Designing a minibinder against dTMP kinase

How does a small protein hold on to a surface that is partly oily and partly charged? This mostly helical site on dTMP kinase from Actinomycetes mixes methionine, leucine and valine with acidic and basic residues. Covering nonpolar groups generally helps an interface, while taking water away from a charge has a cost.

The target sequence is: METINAPDALPARFIAFAGTDGSGKTTQAELAGSWLRDLGYRTAVVASQSPSFTRRVLTDMAAEAGLGDHMDVVGPAMTRFVGAMVRYRDWNETLLPALERDDFVVVDRYVACFYASVRAMGTGNENLLRRMFRNLPVPHMTILVRVEPETALERLRRRGVDHEYPEYLKAFAHEYDEIPESENFTVIDGSEDTAAVGRAVRSQIARRFPDVARRAEMRSEPS

The starting binder, 88 residues long, is: MRRELSKRERREFFKKLLRKMRERRKRRRDSDNDWSDRELMFFAYSLFQLFEDDDDMVDFFFRRFGDEDFDFDNPEDFPEDFFEYFFG

Structure prediction before any mutation:
């Protein structure tokens, strides 16, 4: 199984999107998927659910036990680890079958998110997460949609989402630059408007995959 | 031999586990990093057994840790006071 996770051994071309909340990464992952489908590729977009399911379950059980906030009960290390386990299950049920079935798979947040998050929180369980995820496929391409943390916070505030931990978001953005996976990230400036960022994303995907470039040129007006 | 717990029994066990974890964190010095890898795994195992009818999901996850062999019934695989703390 370990040999199947190398990018060149995968049946589908596998693209992961990374970025903080407020970066626009989810929109860009969806737009990239739509564009690949317009070019005639079978394409799955594996949406990122926030680990809100884990948070809701722990919150509900803590309330039933009379304990208040789950973070006070179990701490951030446990919360992150449980979230990682849930995500691992979800990927085995969604991502892995899509990689065998489709031409492209686009995933909104992948393993790098957890490594950056654990470092940003200082919880110390990164090695355990890397062991859990070691048999998961490596993406052909990881696109980091980068924005300044203050820009991300402003975007979240405008949407009525007050980010509970602004210092965490800043640390998380920093750690995307520090984890070893970052050496292979395709970094895109997410500060531009959605259409401009989308054009940059499409340009980078076409640069990475020559057949995509060829199909995109064929759909632009021939003589 | 330990009997399979019903869903209700698993919920009551998990609530007891949460209370003991709260007590442990209150007694410890301030550290967000106070859980060993094995304690993290046991908690996740207990949580997933609670809300999933299929033990194969948990076995699938823990088989993917490579060569690591976890026996949740073996006290030598846990800190000396772990079973007393969580189950006593």
């Amino acid at each position: 199984m370990e040999t199947i996770n190398a990018p060149d051994a995968l049946p589908a071309r596998f693209i992961a999107f990374a970025g903080t909340d407020g970066s626009g990464k989810t929109t860009q992952a969806e737009l990239a998927g739509s564009w690949l489908r317009d070019l005639g590729y079978r394409t799955a977009v594996v949406a990122s659910q926030s680990p809100s399911f884990t948070r809701r379950v722990l919150t509900d059980m803590a309330a039933e036990a009379g304990l208040g906030d789950h973070m006070d009960v179990v701490g951030p290390a446990m919360t992150r680890f449980v979230g990682a386990m849930v995500r691992y299950r979800d990927w085995n049920e969604t991502l892995l079958p899509a990689l065998e079935r489709d031409d492209f798979v686009v995933v909104d947040r992948y393993v790098a998110c957890f490594y950056a998050s654990v470092r940003a929180m200082g919880t110390g369980n990164e090695n355990l997460l890397r062991r859990m995820f070691r048999n998961l496929p490596v993406p052909h391409m990881t696109i980091l949609v980068r924005v300044e943390p203050e820009t991300a916070l402003e975007r979240l505030r405008r949407r009525g989402v007050d980010h509970e931990y602004p210092e965490y978001l800043k640390a998380f953005a920093h750690e995307y630059d520090e984890i070893p996976e970052s050496e292979n990230f395709t970094v895109i400036d997410g500060s531009e408007d959605t259409a401009a960022v989308g054009r940059a994303v499409r340009s980078q995907i076409a640069r990475r995959f020559p057949d995509v470039a060829r199909r995109a040129e064929m759909r632009s007006e021939p003589s | 031999m330990r009997r399979e717990l019903s869903k209700r029994e698993r919920r009551e066990f998990f609530k007891k586990l949460l209370r003991k974890m709260r007590e442990r964190r209150k007694r410890r010095r301030d550290s967000d990093n106070d859980w060993s890898d094995r304690e993290l795994m046991f908690f996740a195992y207990s949580l997933f057994q609670l809300f999933e009818d299929d033990d194969d999901m948990v076995d699938f996850f823990f088989r993917r840790f490579g060569d690591e062999d976890f026996d949740f019934d073996n006290p030598e695989d846990f800190p000396e006071d772990f079973f007393e703390y969580f189950f006593g």

Every structure here is predicted, and every statement about binding is inferred from those predictions, with nothing measured. Each mutant is made from the baseline, the best design so far, and compared with it. Residues belong to the binder unless identified as the target's.

1. Q: Leu18 touches target Met61 and Val73, Leu40 touches target Met78, Phe81, Asn125 and Leu128, and Phe43 touches target Leu58, Val74, Met78 and Val82. What do L18Y, L40R and F43I do? A: Together they are computed to be strongly unfavorable, and the binder cannot be placed reliably. A charge at the largely nonpolar site around position 40 is a plausible cause, though either change in size could contribute.

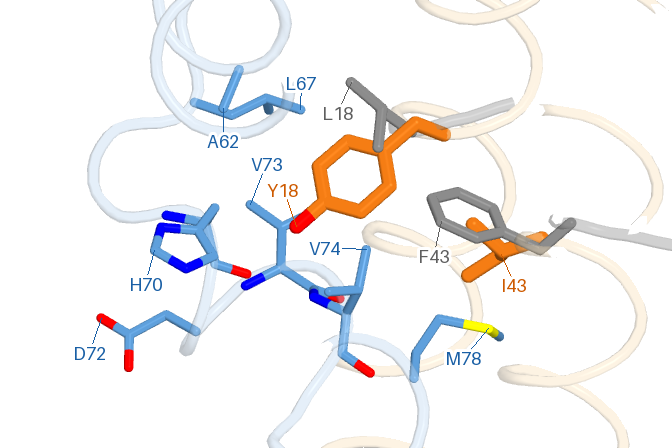
L18Y and F43I laid onto the baseline pose near target Leu67, Val73, Val74 and Met78, with old side chains gray, new ones orange and target residues blue. These views use one predicted model apiece and draw its polar contacts as dashes; the text follows the consensus of the predictions, so the two can differ.

2. Q: In helix 1, Met21 rests on target Val74 and Met78, and Arg22 on target Leu67 and Val73. How do M21L and R22F fare? A: The pair is computed to be highly unfavorable. No dependable complex emerges, perhaps because long, flexible side chains fit here better than a branch or a ring.

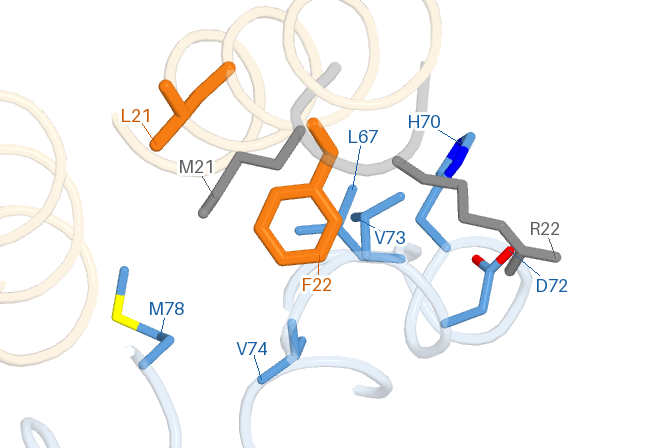
R22F and M21L beside target Leu67, Val73, Val74 and Met78.

3. Q: Met21 and Phe43 both meet target Val74 and Met78. What follows from M21D and F43W? A: This mutant is computed to be very unfavorable, and its placement is uncertain. Aspartate brings a charge to a nonpolar patch and tryptophan may crowd it, but the effects cannot be separated.

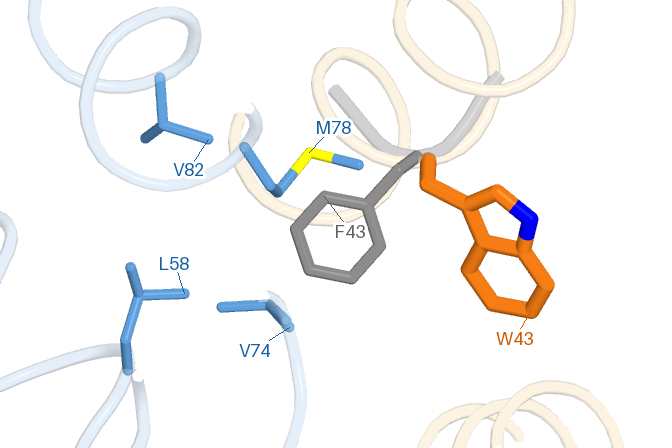
F43W with target Leu58, Val74, Met78 and Val82.

4. Q: Leu18 lies against target Met61 and Val73, Arg64 in helix 3 grazes target Tyr88, Met132 and Asn135, and loop residue Gly66 has no lasting contact. What about L18N, R64L and G66W? A: The combination is computed to be strongly unfavorable, with no trustworthy bound arrangement. Losing the nonpolar contact at position 18 is one possible reason, although no mutation is tested alone.

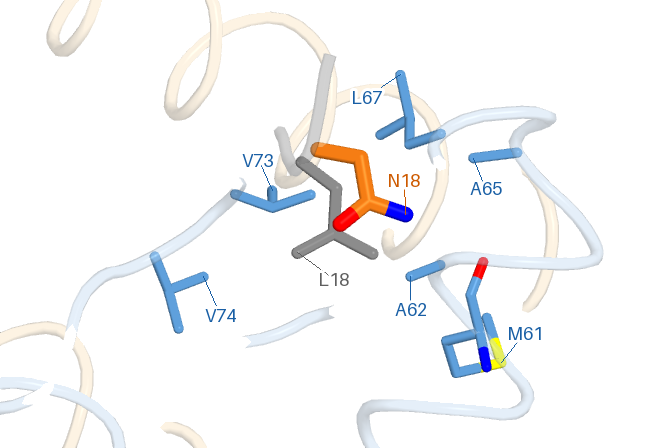
L18N laid onto the baseline pose near target Met61, Ala62, Leu67 and Val73.

5. Q: Phe14 covers target Leu58 and Met61, and Phe48 covers target Met85 and Val86. Arg19 touches target Ala65 and Leu67, hydrogen bonding to that alanine's backbone. What comes of F14Y, R19V and F48R? A: They are computed to be unfavorable. The binder shifts, leaving Tyr14 on target Met61, Val19 on target Leu67 and Arg48 on target Met85. Each covers less than before, and the charge at position 48 probably suits its nonpolar surroundings poorly.

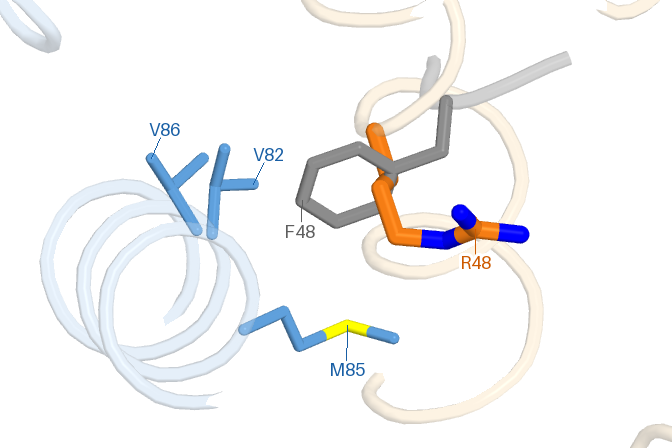
F48R beside target Val82, Met85 and Val86.

6. Q: Phe43 in helix 2 spans target Leu58, Val74, Met78 and Val82, while Phe60 in helix 3 meets target Tyr88 and Asn92. How do F43I and F60S compare? A: The result is computed to be unfavorable. Ile43 keeps only target Met78, and Ser60 has no steady partner. Isoleucine may be too small to bridge the patch, though serine could share the cost.

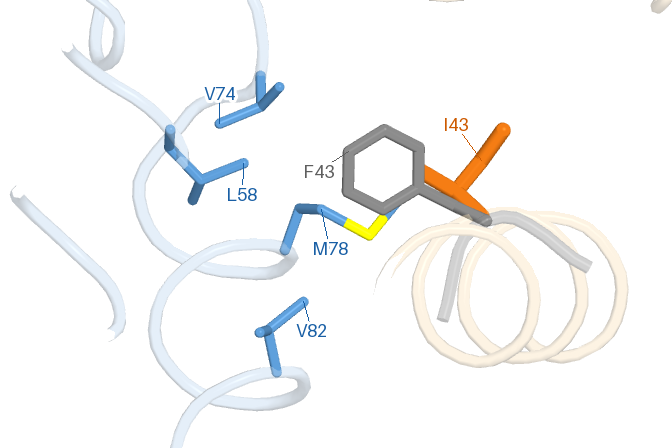
F43I with target Leu58, Val74, Met78 and Val82.

7. Q: Leu47 in helix 2 touches target Leu58 and Val82, Phe60 touches target Tyr88 and Asn92, and loop residue Glu68 forms a salt bridge with target Arg131. What happens with L47W, F60Q and E68Y? A: The net effect is computed to be about neutral, so the baseline stays. Trp47 additionally reaches target Phe53, Thr54, Val57 and Val86, while Gln60 and Tyr68 lose contact. The gains and losses may cancel.

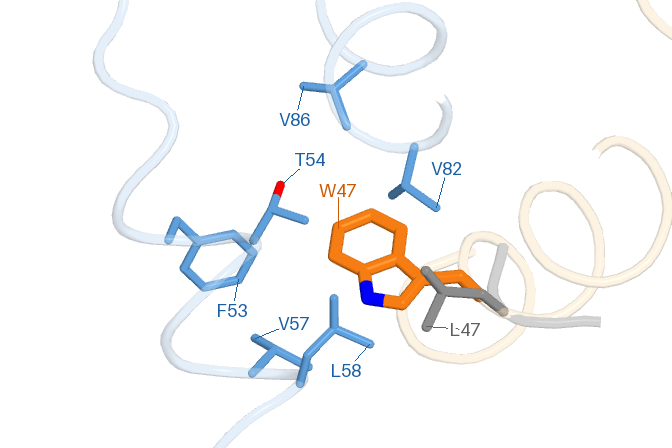
L47W among target Phe53, Thr54, Val57, Leu58, Val82 and Val86.

8. Q: Phe61 in helix 3 sits on target Met85 and Tyr88, and Glu68 pairs with target Arg131. What do F61L and E68Q bring? A: They are computed to make little difference and are not kept. Neither new residue holds a steady contact, which suggests that the old interactions contribute little in this baseline.

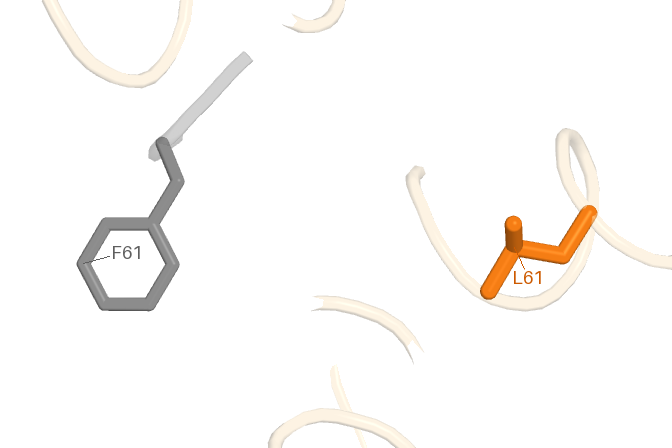
F61L, with the old binder laid onto the new pose and no target residue near enough to draw.

9. Q: Loop residue Asp32 touches target Pro76, and Phe51 in helix 2 touches target Val57. Where do D32E and F51N lead? A: This mutant is computed to be roughly level with the baseline, which remains. Glu32 has no regular partner and Asn51 only brushes target Phe53, so both original contacts appear dispensable.

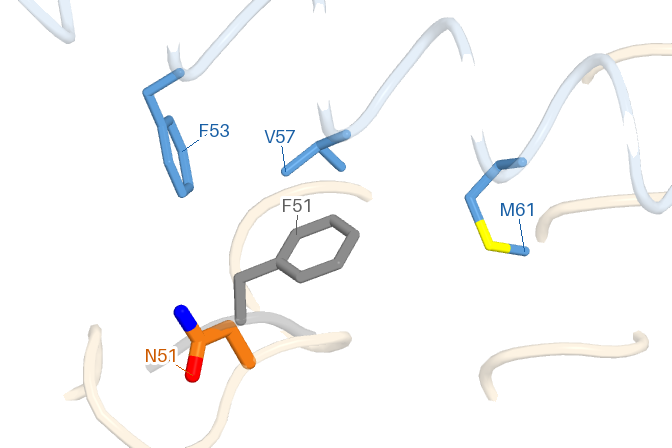
F51N near target Phe53, Val57 and Met61.

10. Q: Lys15 in helix 1 lies along target Met61, Glu64 and Ala65, and Phe65 in helix 3 meets target Leu128 and Met132. What is the effect of K15G and F65Y? A: It is computed to be unfavorable. The binder moves, with Gly15 just grazing target Ala65 and Tyr65 losing contact. Glycine may loosen the helix, and the tyrosine hydroxyl may be awkward against a nonpolar patch.

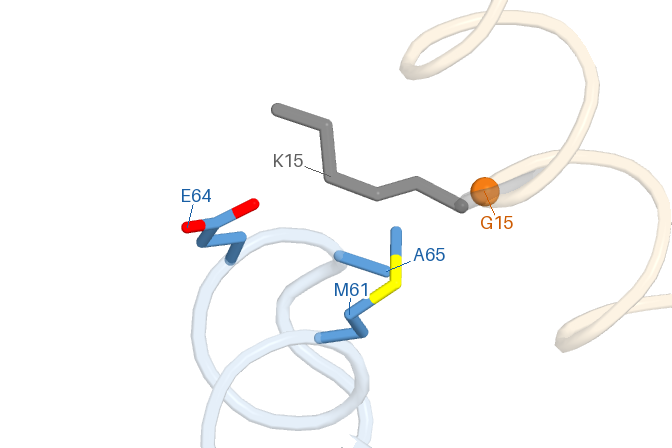
K15G beside target Met61, Glu64 and Ala65.

11. Q: Glu39 in helix 2 brushes target Met78, Phe48 covers target Met85 and Val86, and Phe60 meets target Tyr88 and Asn92. How do E39N, F48Q and F60L turn out? A: The trio is computed to be highly unfavorable, giving no reliable complex. As in mutant 5, a polar replacement for Phe48 accompanies a loss, suggesting that this position needs a nonpolar group.

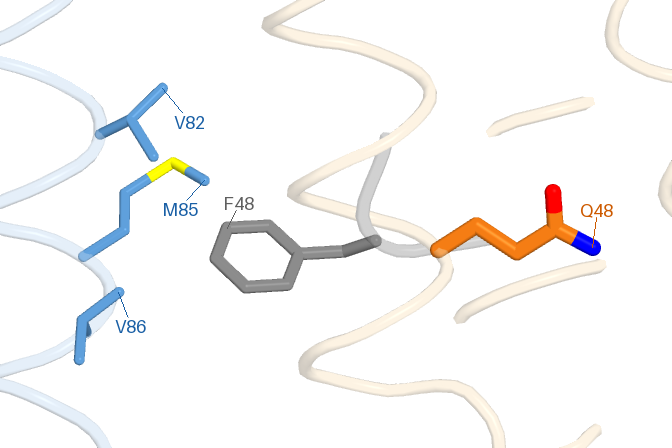
F48Q with target Val82, Met85 and Val86.

12. Q: Glu39 only skims target Met78, and loop residue Asp67 has no steady partner. What about E39A and D67L? A: These mutations are computed to be strongly unfavorable, and the binder's position becomes uncertain. The contacts do not explain this result.

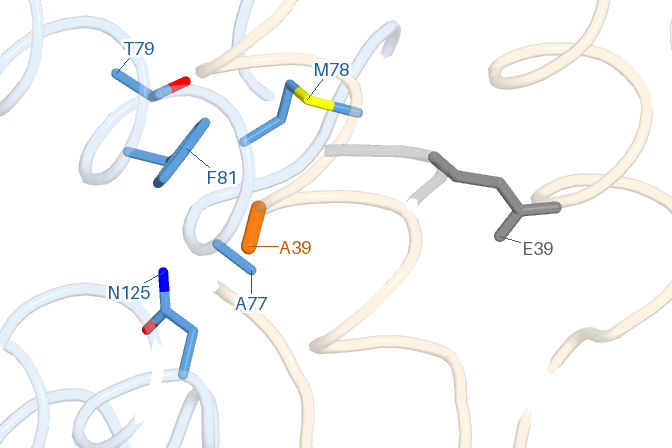
E39A laid onto the baseline pose near target Ala77, Met78, Phe81 and Asn125.

13. Q: Leu18 touches target Met61 and Val73, Arg22 touches target Leu67 and Val73, and Phe60 touches target Tyr88 and Asn92. What do L18D, R22L and F60P do? A: The set is computed to be very unfavorable, with no convincing placement. Aspartate probably pays to bury its charge, proline may disrupt helix 3, and the loss of Arg22 could also matter.

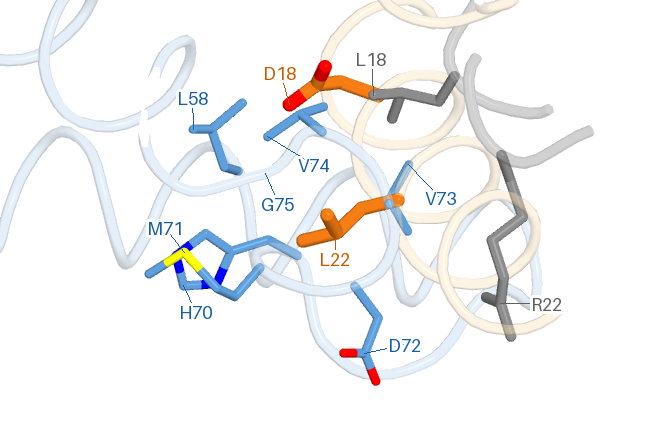
L18D and R22L laid onto the baseline pose near target Leu58, Asp72, Val73 and Val74.

14. Q: In helix 2, Asp37 meets target Leu128, and Leu47 meets target Leu58 and Val82. How do D37S and L47E fare? A: They are computed to be strongly unfavorable. No bound arrangement can be trusted. Position 47 accepts tryptophan in mutant 7, so charge is a likelier problem there than size, although D37S may contribute.

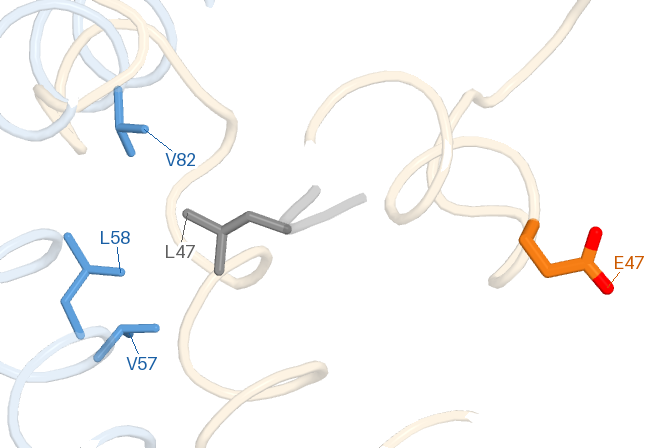
L47E laid onto the baseline pose near target Val57, Leu58 and Val82.

15. Q: Arg19 lies on target Ala65 and Leu67 and hydrogen bonds to the target backbone, while Phe60 meets target Tyr88 and Asn92. What follows from R19K and F60H? A: The pair is computed to be favorable, and both enter the baseline. Lys19 keeps the packing without the hydrogen bond, and His60 has no steady contact. Elsewhere Trp35 gains packing with target Val74, Leu47 with target Thr54 and Phe48 with target Arg89, while Met21 loses its partners. The interface may settle better overall, but the contacts offer no clear cause.

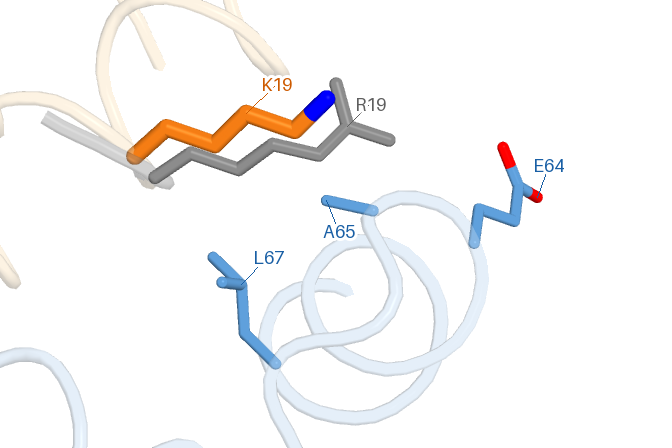
R19K beside target Glu64, Ala65 and Leu67.

16. Q: In this baseline, Phe51 touches target Phe53 and Val57, and Arg64 has no lasting contact. What comes of F51L and R64L? A: This mutant is computed to be favorable and becomes the baseline. Leu51 keeps both partners, while Leu64 settles against target Met85, Tyr88 and Met132. That added nonpolar contact is the likely benefit, though it is not isolated. R64L also appears in mutant 4, where its companions may have masked any gain.

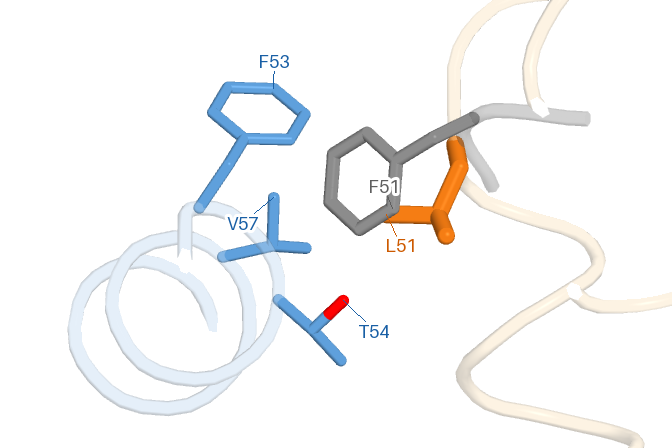
F51L with target Phe53, Thr54 and Val57.

17. Q: In the loops, Arg2 has no steady partner and Asn33 grazes target Thr123, while Met41 in helix 2 rests on target Phe81. How do R2G, N33D and M41V compare? A: They are computed to be unfavorable and are dropped. Val41 touches target Phe81 and Leu128, but neither Gly2 nor Asp33 engages. Trp35 loses a backbone hydrogen bond to target Asn125, so a disturbed loop around position 33 may be responsible.

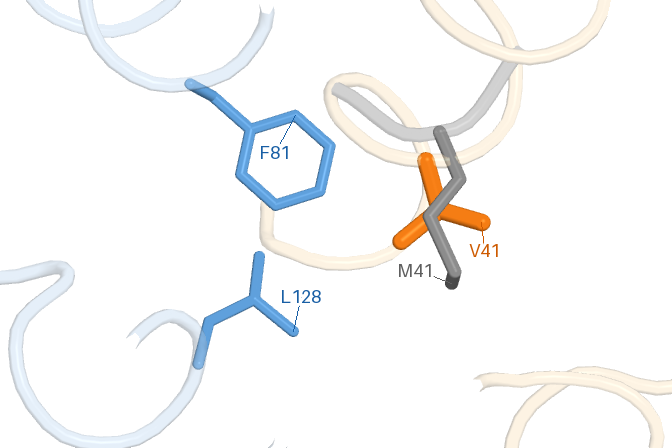
M41V beside target Phe81 and Leu128.

18. Q: In helix 1, Arg10 has no regular contact and Phe14 covers target Leu58 and Met61, while Met41 in helix 2 meets target Phe81. What happens with R10K, F14L and M41V? A: The combination is computed to be favorable, and all three are kept. Lys10 stays free, Leu14 touches target Met61 and Val41 touches target Leu128. Phe48 gains target Val82 and Val86, perhaps because smaller side chains let the helices seat differently. M41V occurs in mutant 17 too, so it does not decide the outcome alone.

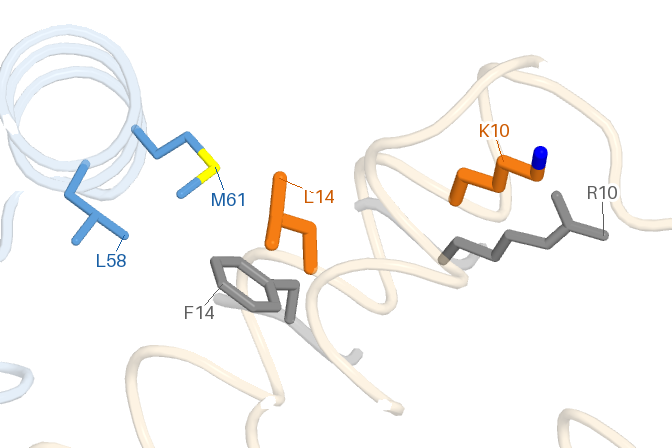
F14L and R10K with target Leu58 and Met61.

The best design overall is mutant 18, carrying R10K, F14L, R19K, M41V, F51L, F60H and R64L. It is computed to be far more favorable than the start, with a confidently predicted interface.

Its sequence is: MRRELSKREKREFLKKLLKKMRERRKRRRDSDNDWSDRELVFFAYSLFQLLEDDDDMVDHFFRLFGDEDFDFDNPEDFPEDFFEYFFG

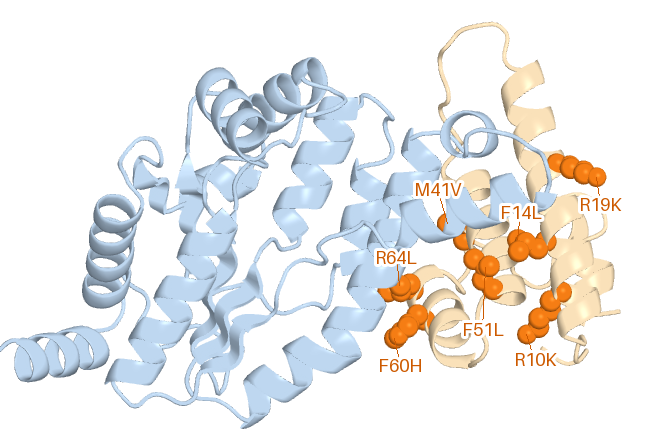
The final complex, with the target pale blue, the binder pale orange and side chains that differ from the start as orange spheres.

The predictions favor a broad nonpolar face spread over three binder helices. In helix 1, Leu14 and Leu18 cover target Met61, and Leu18 also reaches target Val73. In helix 2, Leu40 sits among target Met78, Phe81 and Leu128, Leu47 meets target Leu58, and Phe48 covers target Val82, Met85 and Val86. In helix 3, Leu64 and Phe65 cover the patch around target Met132. Moderately sized aliphatic side chains suffice at positions 14, 41 and 51, position 47 appears to have room for a large ring, and histidine serves at 60, touching target Tyr88, Arg89 and Asn92 in the final model.

Around this face, the predictions favor charged side chains. Lys15, Lys19 and Arg22 lie along target Ala65 and Leu67, while salt bridges join Arg11 to target Glu64, Glu52 to target Arg89, and Asp67 and Asp69 to target Arg131.

Because the mutations come in groups, advice on single positions remains an inference. The predictions favor avoiding polar or charged groups at 18, 40, 47 and 48, and glycine or proline within the contacting helices. They also favor keeping Met21, Arg22, Glu39 and Phe43, since every mutant that replaces one of them is computed to be unfavorable.